The target is acyl-homoserine-lactone synthase from Pseudomonas amygdali pv. tabaci.

Target sequence: MSSGFEFQLASYTTMPVTLLETLYSMRKKIFSDRLEWKVRVSHAFEFDEYDNAATTYLVGSWNGVPLAGLRLINTCDPYMLEGPFRSFFDCPAPKNAAMAESSRFFVDTARARSLGILHAPLTEMLLFSMHNHAALSGLQSIITVVSKAMARIVRKSGWEHHVLSTGEASPGETVLLLEMPVTADNHQRLLGNIALRQPVTDDLLRWPIALGVSGSAPQACMHSAA

Starting minibinder sequence: MSLREEAEEFGEEAKEILRESGSLTDEEMRDVEETFEDIYDRADGDPDLYIKLQDAIEEMIDLVTDSSKAEELLYLAQKLARKRSPTPYQ

Here is the predicted structure of the unmutated complex.
């Protein structure tokens, strides 16, 4: 019997329009409305120039209802540390085909609460799904810019990592540049932490599931400017 | 709203998240309550109030085993960052 959870992988070009719009709406809710980040908002959606043909998404759902997500871009393509995050740090932004940047990592805890599943290890499942995808893709590591709070959450998940640099997003707002190695040891630590909370299912081990290749990428219905 | 009242708003929300998690012993919860009471008592005239609240809430992420509650504490801590720095990054 399935747990009702599903973690799916899709590229920008293969994502169904309705799912992409749902993802961008959830990003607006989390990053603009709840966290009050200065992000670009258009028509109740949050998306930017890093949502493009180079972008891959992970989306977590429960009984068909999306509630968690992140995006990945290989560092050989333009990515956020090279652009809006560049001034936060005084270290170089790597360009490495074996390294991808994660951004827009979120779990919609208000939705999880309303569905009665707030107790589920959603953060760990999303991180484990990202690690599985990264390993199957031949990546050696994930790089990401996070708050101190998010870095504590990554540590609690069991994903051992390095702090490459410490910087500021604005005066007094500390951010960390993490490198999160993709390794068999980290796979086992992530899985072990989920196993403390719930049974390990075959679905968990196979996440993320690629959306069918017959799906069409959204195009003309996406607005590029606010 | 006074600085003590603002501190209480954040501290009481954090305590509710921690209680709902069920992760803390009675002693740990008392330590949390004492931490916030000390912050409340010193809130008036404290130029570092929001830093202290944010740091305390971020450290309390370590006390919960429930990742969803850890995420809720994360969101609360980020709200405090906005209070300290109303000009957020891009």
């Amino acid at each position: 019997m399935s747990s009702g959870f599903e973690f799916q992988l899709a590229s920008y070009t293969t994502m169904p329009v309705t799912l992409l719009e749902t993802l961008y709406s959830m990003r607006k809710k989390i990053f603009s409305d709840r966290l009050e980040w200065k992000v670009r908002v258009s028509h109740a959606f949050e998306f930017d120039e890093y949502d493009n043909a180079a972008t891959t998404y992970l989306v977590g759902s429960w009984n068909g209802v999306p509630l968690a997500g992140l995006r990945l871009i290989n560092t050989c393509d333009p990515y956020m540390l090279e652009g809006p995050f560049r001034s936060f740090f005084d270290c170089p932004a790597p360009k490495n085909a074996a390294m991808a940047e994660s951004s827009r990592f979120f779990v919609d805890t208000a939705r999880a609460r309303s569905l009665g599943i707030l107790h589920a290890p959603l953060t760990e499942m999303l991180l484990f799904s990202m690690h599985n995808h990264a390993a199957l893709s031949g990546l050696q590591s994930i790089i990401t810019v996070v708050s101190k709070a998010m870095a504590r959450i990554v540590r609690k998940s069991g994903w051992e990592h390095h702090v490459l640099s410490t910087g500021e997003a604005s005066p007094g707002e500390t951010v960390l540049l993490l490198e999160m190695p993709v390794t068999a040891d980290n796979h086992q630590r992530l899985l072990g932490n989920i196993a403390l909370r719930q049974p390990v299912t075959d679905d968990l081990l196979r996440w993320p599931i690629a959306l069918g290749v017959s799906g069409s990428a959204p195009q003309a219905c996406m607005h590029s400017a606010a | 709203m006074s600085l003590r009242e603002e501190a209480e708003e954040f501290g009481e929300e954090a305590k509710e998240i921690l209680r709902e998690s069920g992760s803390l012993t009675d002693e740990e919860m008392r330590d949390v309550e004492e931490t916030f009471e000390d912050i409340y008592d010193r809130a008036d005239g404290d130029p570092d109030l929001y830093i202290k609240l944010q740091d305390a809430i971020e450290e309390m992420i370590d006390l919960v085993t429930d990742s969803s509650k850890a995420e809720e504490l994360l969101y609360l801590a980020q709200k405090l960052a906005r209070k300290r720095s109303p000009t957020p990054y891009q």

All structures and binding effects described here are computed predictions, and none has been measured.

## Trial 1: E59Q and T65Y

In the starting binder, E59 on helix 3 only grazes the target's R152, while loop residue T65 makes a backbone hydrogen bond to target R197. In this model, E59Q and T65Y together appear to leave the design far better at binding, and it becomes the incumbent, the best design so far.

Y65 keeps the hydrogen bond and also rests against R197, whereas Q59 has no lasting contact. An aromatic ring suits the flat guanidinium group of arginine and may explain the gain, but neither substitution is tested alone.

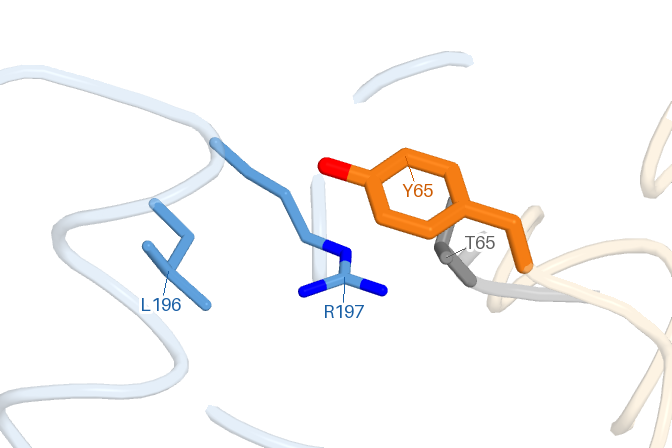
T65Y is shown with the old side chain in gray, the new one in orange, and target L196 and R197 in blue. Dashes in these pictures mark polar contacts in a single prediction; the text follows the consensus of the predictions, so the two can differ.

## Trial 2: D66N and L74M

D66N alters a loop residue that brushes target L118, and L74M a helix 4 residue lying against target A149, M150 and I153. The change is predicted to be neutral for binding, so the incumbent stays.

N66 hydrogen-bonds to the L118 backbone, and M74 meets the same partners as leucine. This nonpolar patch seems to accept either side chain.

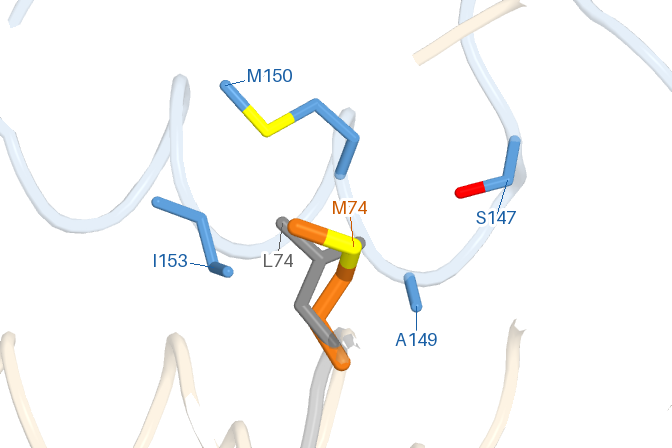
L74M is shown with target S147, A149, M150 and I153.

## Trial 3: P88M

P88, in the binder's C-terminal tail, sits against target W37 and V39. P88M is computed to disfavor binding and is dropped.

Methionine keeps both partners and reaches target F31 and R104 too, so its contacts do not explain the loss. Proline restricts the backbone and may help hold the tail in shape.

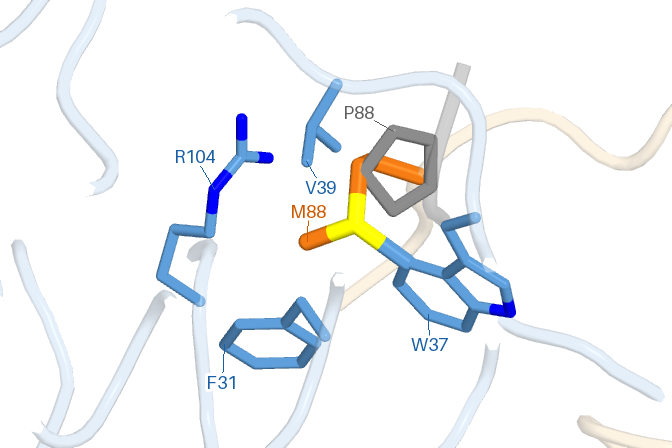
P88M is shown among target F31, W37, V39 and R104.

## Trial 4: Q90A

The binder's terminal Q90 touches target S103, F105 and V146 and forms hydrogen bonds with F105, T144, V145 and S147. With Q90A installed, the design is expected to be a slightly inferior binder, and glutamine stays.

A90 makes backbone hydrogen bonds with target R104, F105 and V145 and touches M150. These may partly offset the loss of glutamine's side-chain bonds.

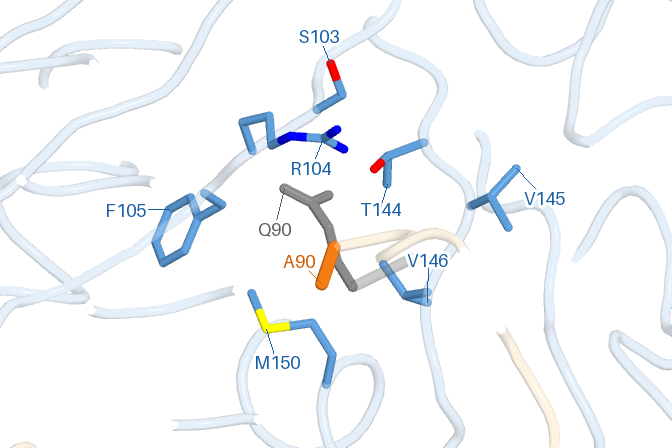
Q90A is shown with target S103, R104, F105, T144, V145, V146 and M150.

## Trial 5: R82Y

R82, on helix 4, lies against target E36 and W37 and forms a salt bridge with E36. In this model, R82Y appears to leave binding no better or worse, and the incumbent stands.

Tyrosine keeps both neighbors, adds target K38 and hydrogen-bonds to its backbone. Either these contacts replace the salt bridge or the bridge contributes little.

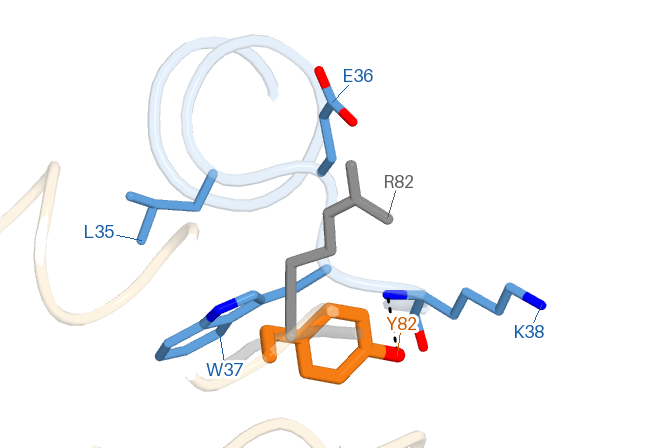
R82Y is shown beside target L35, E36, W37 and K38.

## Trial 6: P47L, E71M, E72D and L74M

On helix 3, P47 has no stable target contact. On helix 4, E71 touches target V107 and T109 and hydrogen-bonds to T123, E72 engages target T109 and R113, and L74 covers its nonpolar patch. The four substitutions are predicted to help binding, and all enter the incumbent.

L47 reaches target G172, and M71 lies against target F105 and T109. D72 keeps glutamate's partners and adds a salt bridge to target R34, while M74 keeps leucine's. Removing a charge near F105 and pairing with a second arginine are plausible benefits, though neither is isolated.

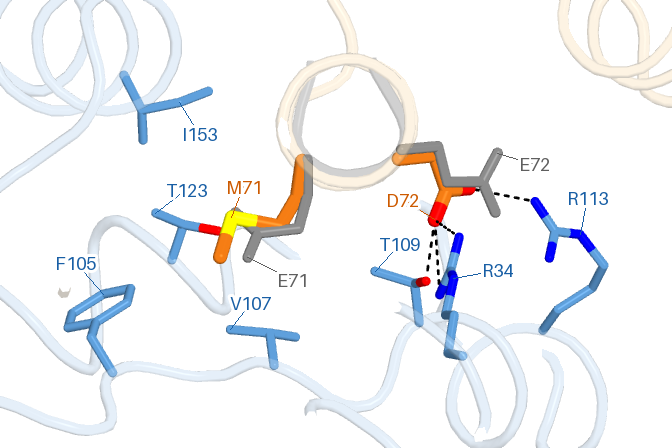
E71M and E72D are shown with target R34, F105, V107, T109, R113, T123 and I153.

## Trial 7: Q78E

Q78, on helix 4, touches target W37 and hydrogen-bonds to S147. Q78E slightly favors binding in the prediction and is carried forward.

E78 keeps the bond and settles against S147. A carboxylate may accept the serine's hydrogen bond more strongly than an amide does. The tail also gains contacts, including one between binder T87 and target R104, so the benefit could be indirect.

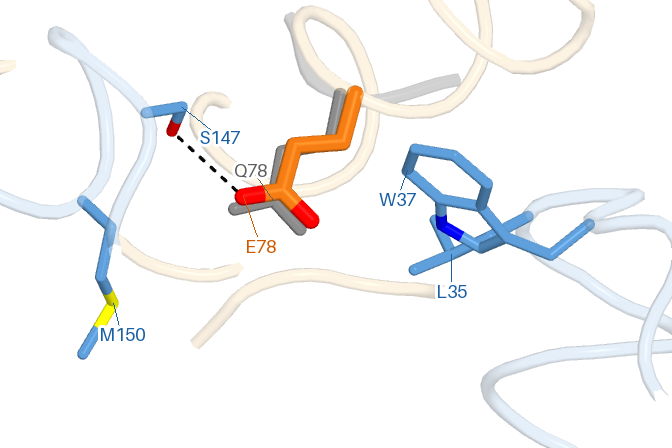
Q78E is shown with target L35, W37, S147 and M150.

## Trial 8: R82L

In the new incumbent, R82 has no persistent partner on the target. With R82L installed, the design is expected to be an equivalent binder, so arginine stays.

Leucine leans on target W37. Although a nonpolar side chain suits tryptophan, this contact apparently adds little.

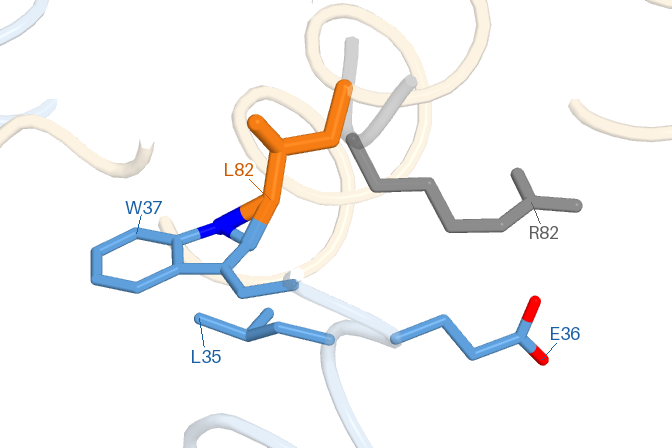
R82L is shown beside target L35, E36 and W37.

## Trial 9: Y75N, E78S, S85M and P88V

Y75, on helix 4, nestles against target I30, R34 and L35 and hydrogen-bonds to the V107 backbone, while E78 bonds to target S147. In the tail, S85 touches target W37 and F88, and P88 touches target F31, W37, V39 and R104. In this model, the four substitutions appear to leave the design worse at binding, and none is kept.

N75 retains only L35, and S78 trades S147 for W37. M85 meets target F88 and A169, and V88 preserves proline's contacts. Losing the tyrosine ring is a likely cost, but the lost S147 bond or a looser tail could also contribute.

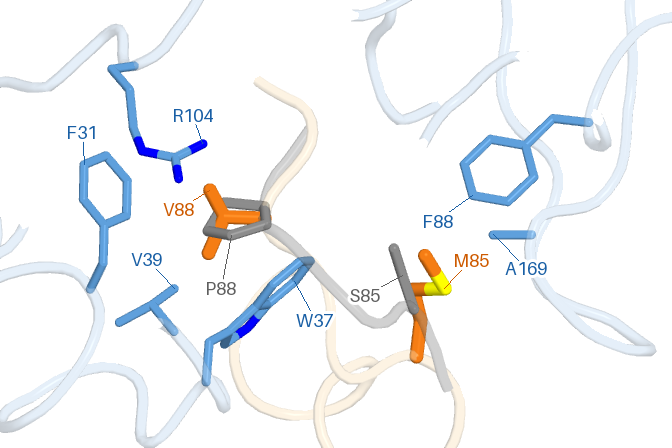
P88V and S85M are shown with target F31, W37, V39, F88, R104 and A169.

## Trial 10: R82N

R82N puts a short amide in place of the unengaged arginine on helix 4. The change is computed to be neutral for binding and is not adopted.

N82 hydrogen-bonds to the backbone of target L35 and E36 and touches W37. Such bonds may merely replace those made with water.

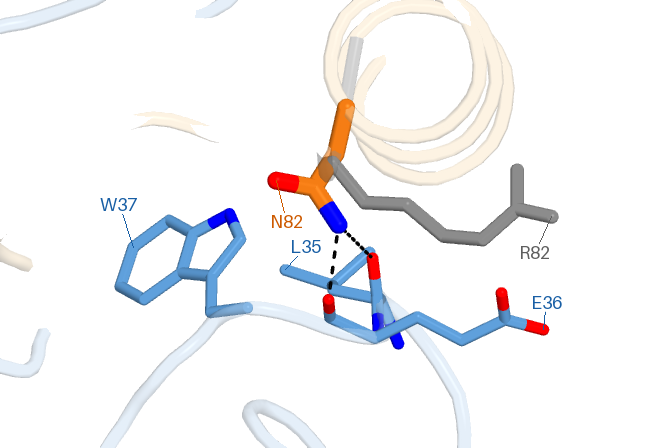
R82N is shown beside target L35, E36 and W37.

## Trial 11: I61Y, S67K, A77D and R82Y

I61, on helix 3, fits against target A149 and R152 and makes a backbone hydrogen bond to K156. On helix 4, S67 bonds to target E124, A77 skims target A149, and R82 is free. These substitutions are predicted to disfavor binding strongly, and the incumbent remains.

The variant cannot be placed reliably on the target, so there are no new contacts to interpret. Tyrosine might crowd position 61, aspartate might bury a charge near A149, or lysine might not fit at 67. R82Y is a weaker suspect, being neutral alone in an earlier incumbent.

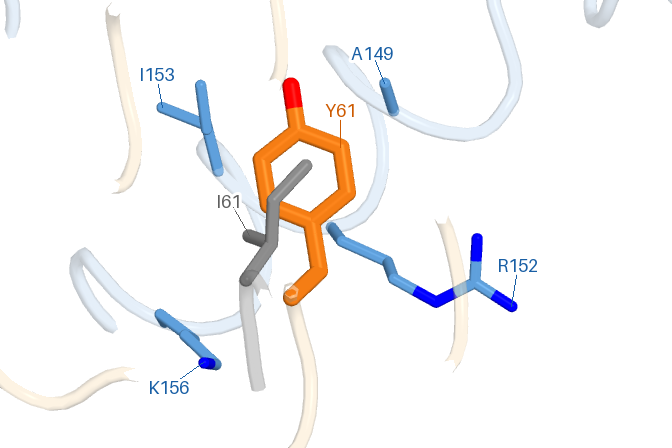
I61Y is shown with target A149, R152, I153 and K156.

## Trial 12: R82M

R82M replaces the same free arginine with a flexible, uncharged side chain. With it installed, the design is expected to bind about equally well, and the incumbent is unchanged.

Like leucine, methionine rests on target W37. The similar results for aromatic, aliphatic and polar residues suggest that position 82 is permissive.

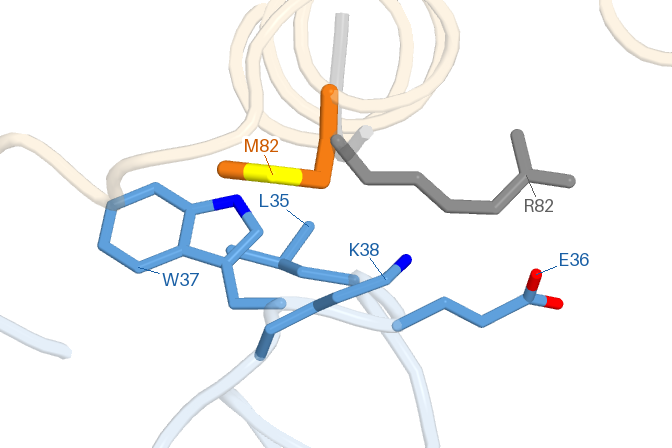
R82M is shown beside target L35, E36, W37 and K38.

## Trial 13: I61Q, D62W, Y65S and S85I

Binder I61 and D62 both contact target R152, the aspartate through a salt bridge. Y65 lies against target R197, and S85 against target W37 and F88. In this model, the substitutions appear to leave the design worse at binding, and they are discarded.

Q61 adds hydrogen bonds to target A149 and R152, and I85 touches target W37, A169 and E173. W62 meets target R152 and R155 without a salt bridge, and S65 keeps only the backbone bond to R197. Binder D55 and E58 also lose their bridges to target K148. Weaker charge pairing and the missing ring at 65 may together account for the decline.

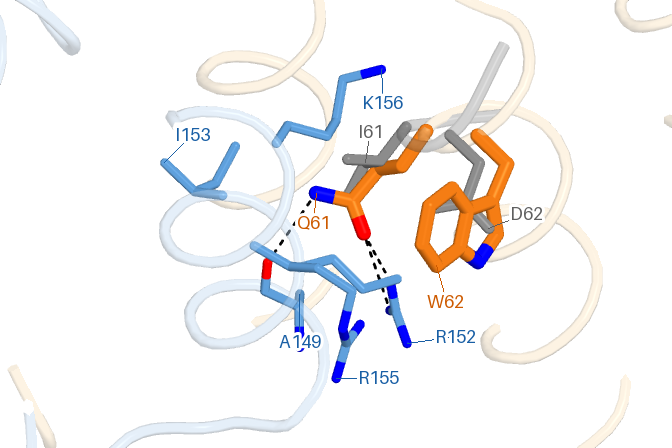
I61Q and D62W are shown with target A149, R152, I153, R155 and K156.

## Trial 14: Y89I

Tail residue Y89 contacts target W37, F85, V145, V146, S147 and V175 and hydrogen-bonds to E173. The Y89I change is predicted to be neutral for binding, so tyrosine stays.

I89 makes only glancing contact with target K38, M80, P84 and F85. The contacts do not explain why giving up so much costs so little.

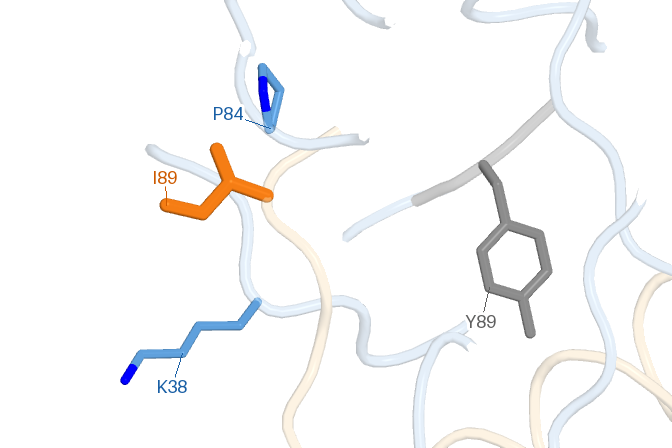
Y89I is shown near target K38 and P84, with the old binder laid onto the new pose.

## The best design and what the predictions favor

The best design is the incumbent from trial 7, carrying P47L, E59Q, T65Y, E71M, E72D, L74M and Q78E. It is predicted to bind far better than the start, and its interface is modelled with confidence.

Final sequence: MSLREEAEEFGEEAKEILRESGSLTDEEMRDVEETFEDIYDRADGDLDLYIKLQDAIEQMIDLVYDSSKAMDLMYLAEKLARKRSPTPYQ

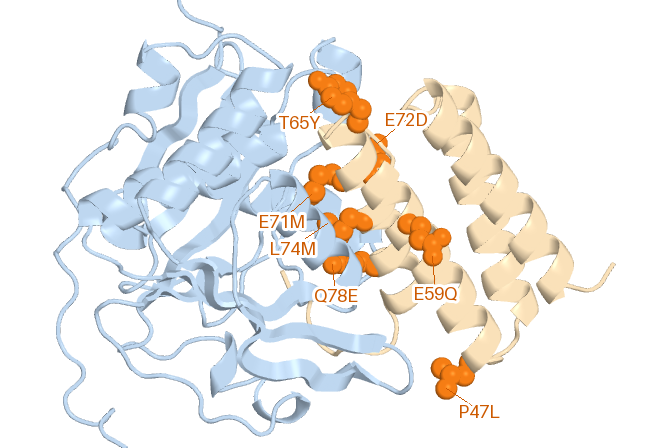
The final complex is shown with the target in pale blue, the binder in pale orange, and side chains that differ from the start as orange spheres.

Along helix 3, the predictions favor acidic residues at binder positions 55, 58 and 62, facing target K148 and R152. They also favor isoleucine at 61 and, in the following loop, tyrosine at 65 against target R197.

On helix 4, they favor nonpolar side chains at 71 and 74 against target F105, M150 and I153, and tyrosine at 75 beside target I30, R34 and L35. Aspartate at 72 pairs with target R34 and R113, and glutamate at 78 offers a slight advantage at target S147. Most of these preferences rest on modelled contacts and grouped substitutions, so individual contributions remain uncertain.

In the tail, the predictions favor proline at 88 and, slightly, glutamine at 90. Position 89 tolerates isoleucine, and 82 on helix 4 accepts every residue tried. The predictions argue against methionine at 88, and against combinations that remove the ring at 65 or 75, break the helix 3 salt bridges, or add bulk at 61 along with charges at 67 and 77.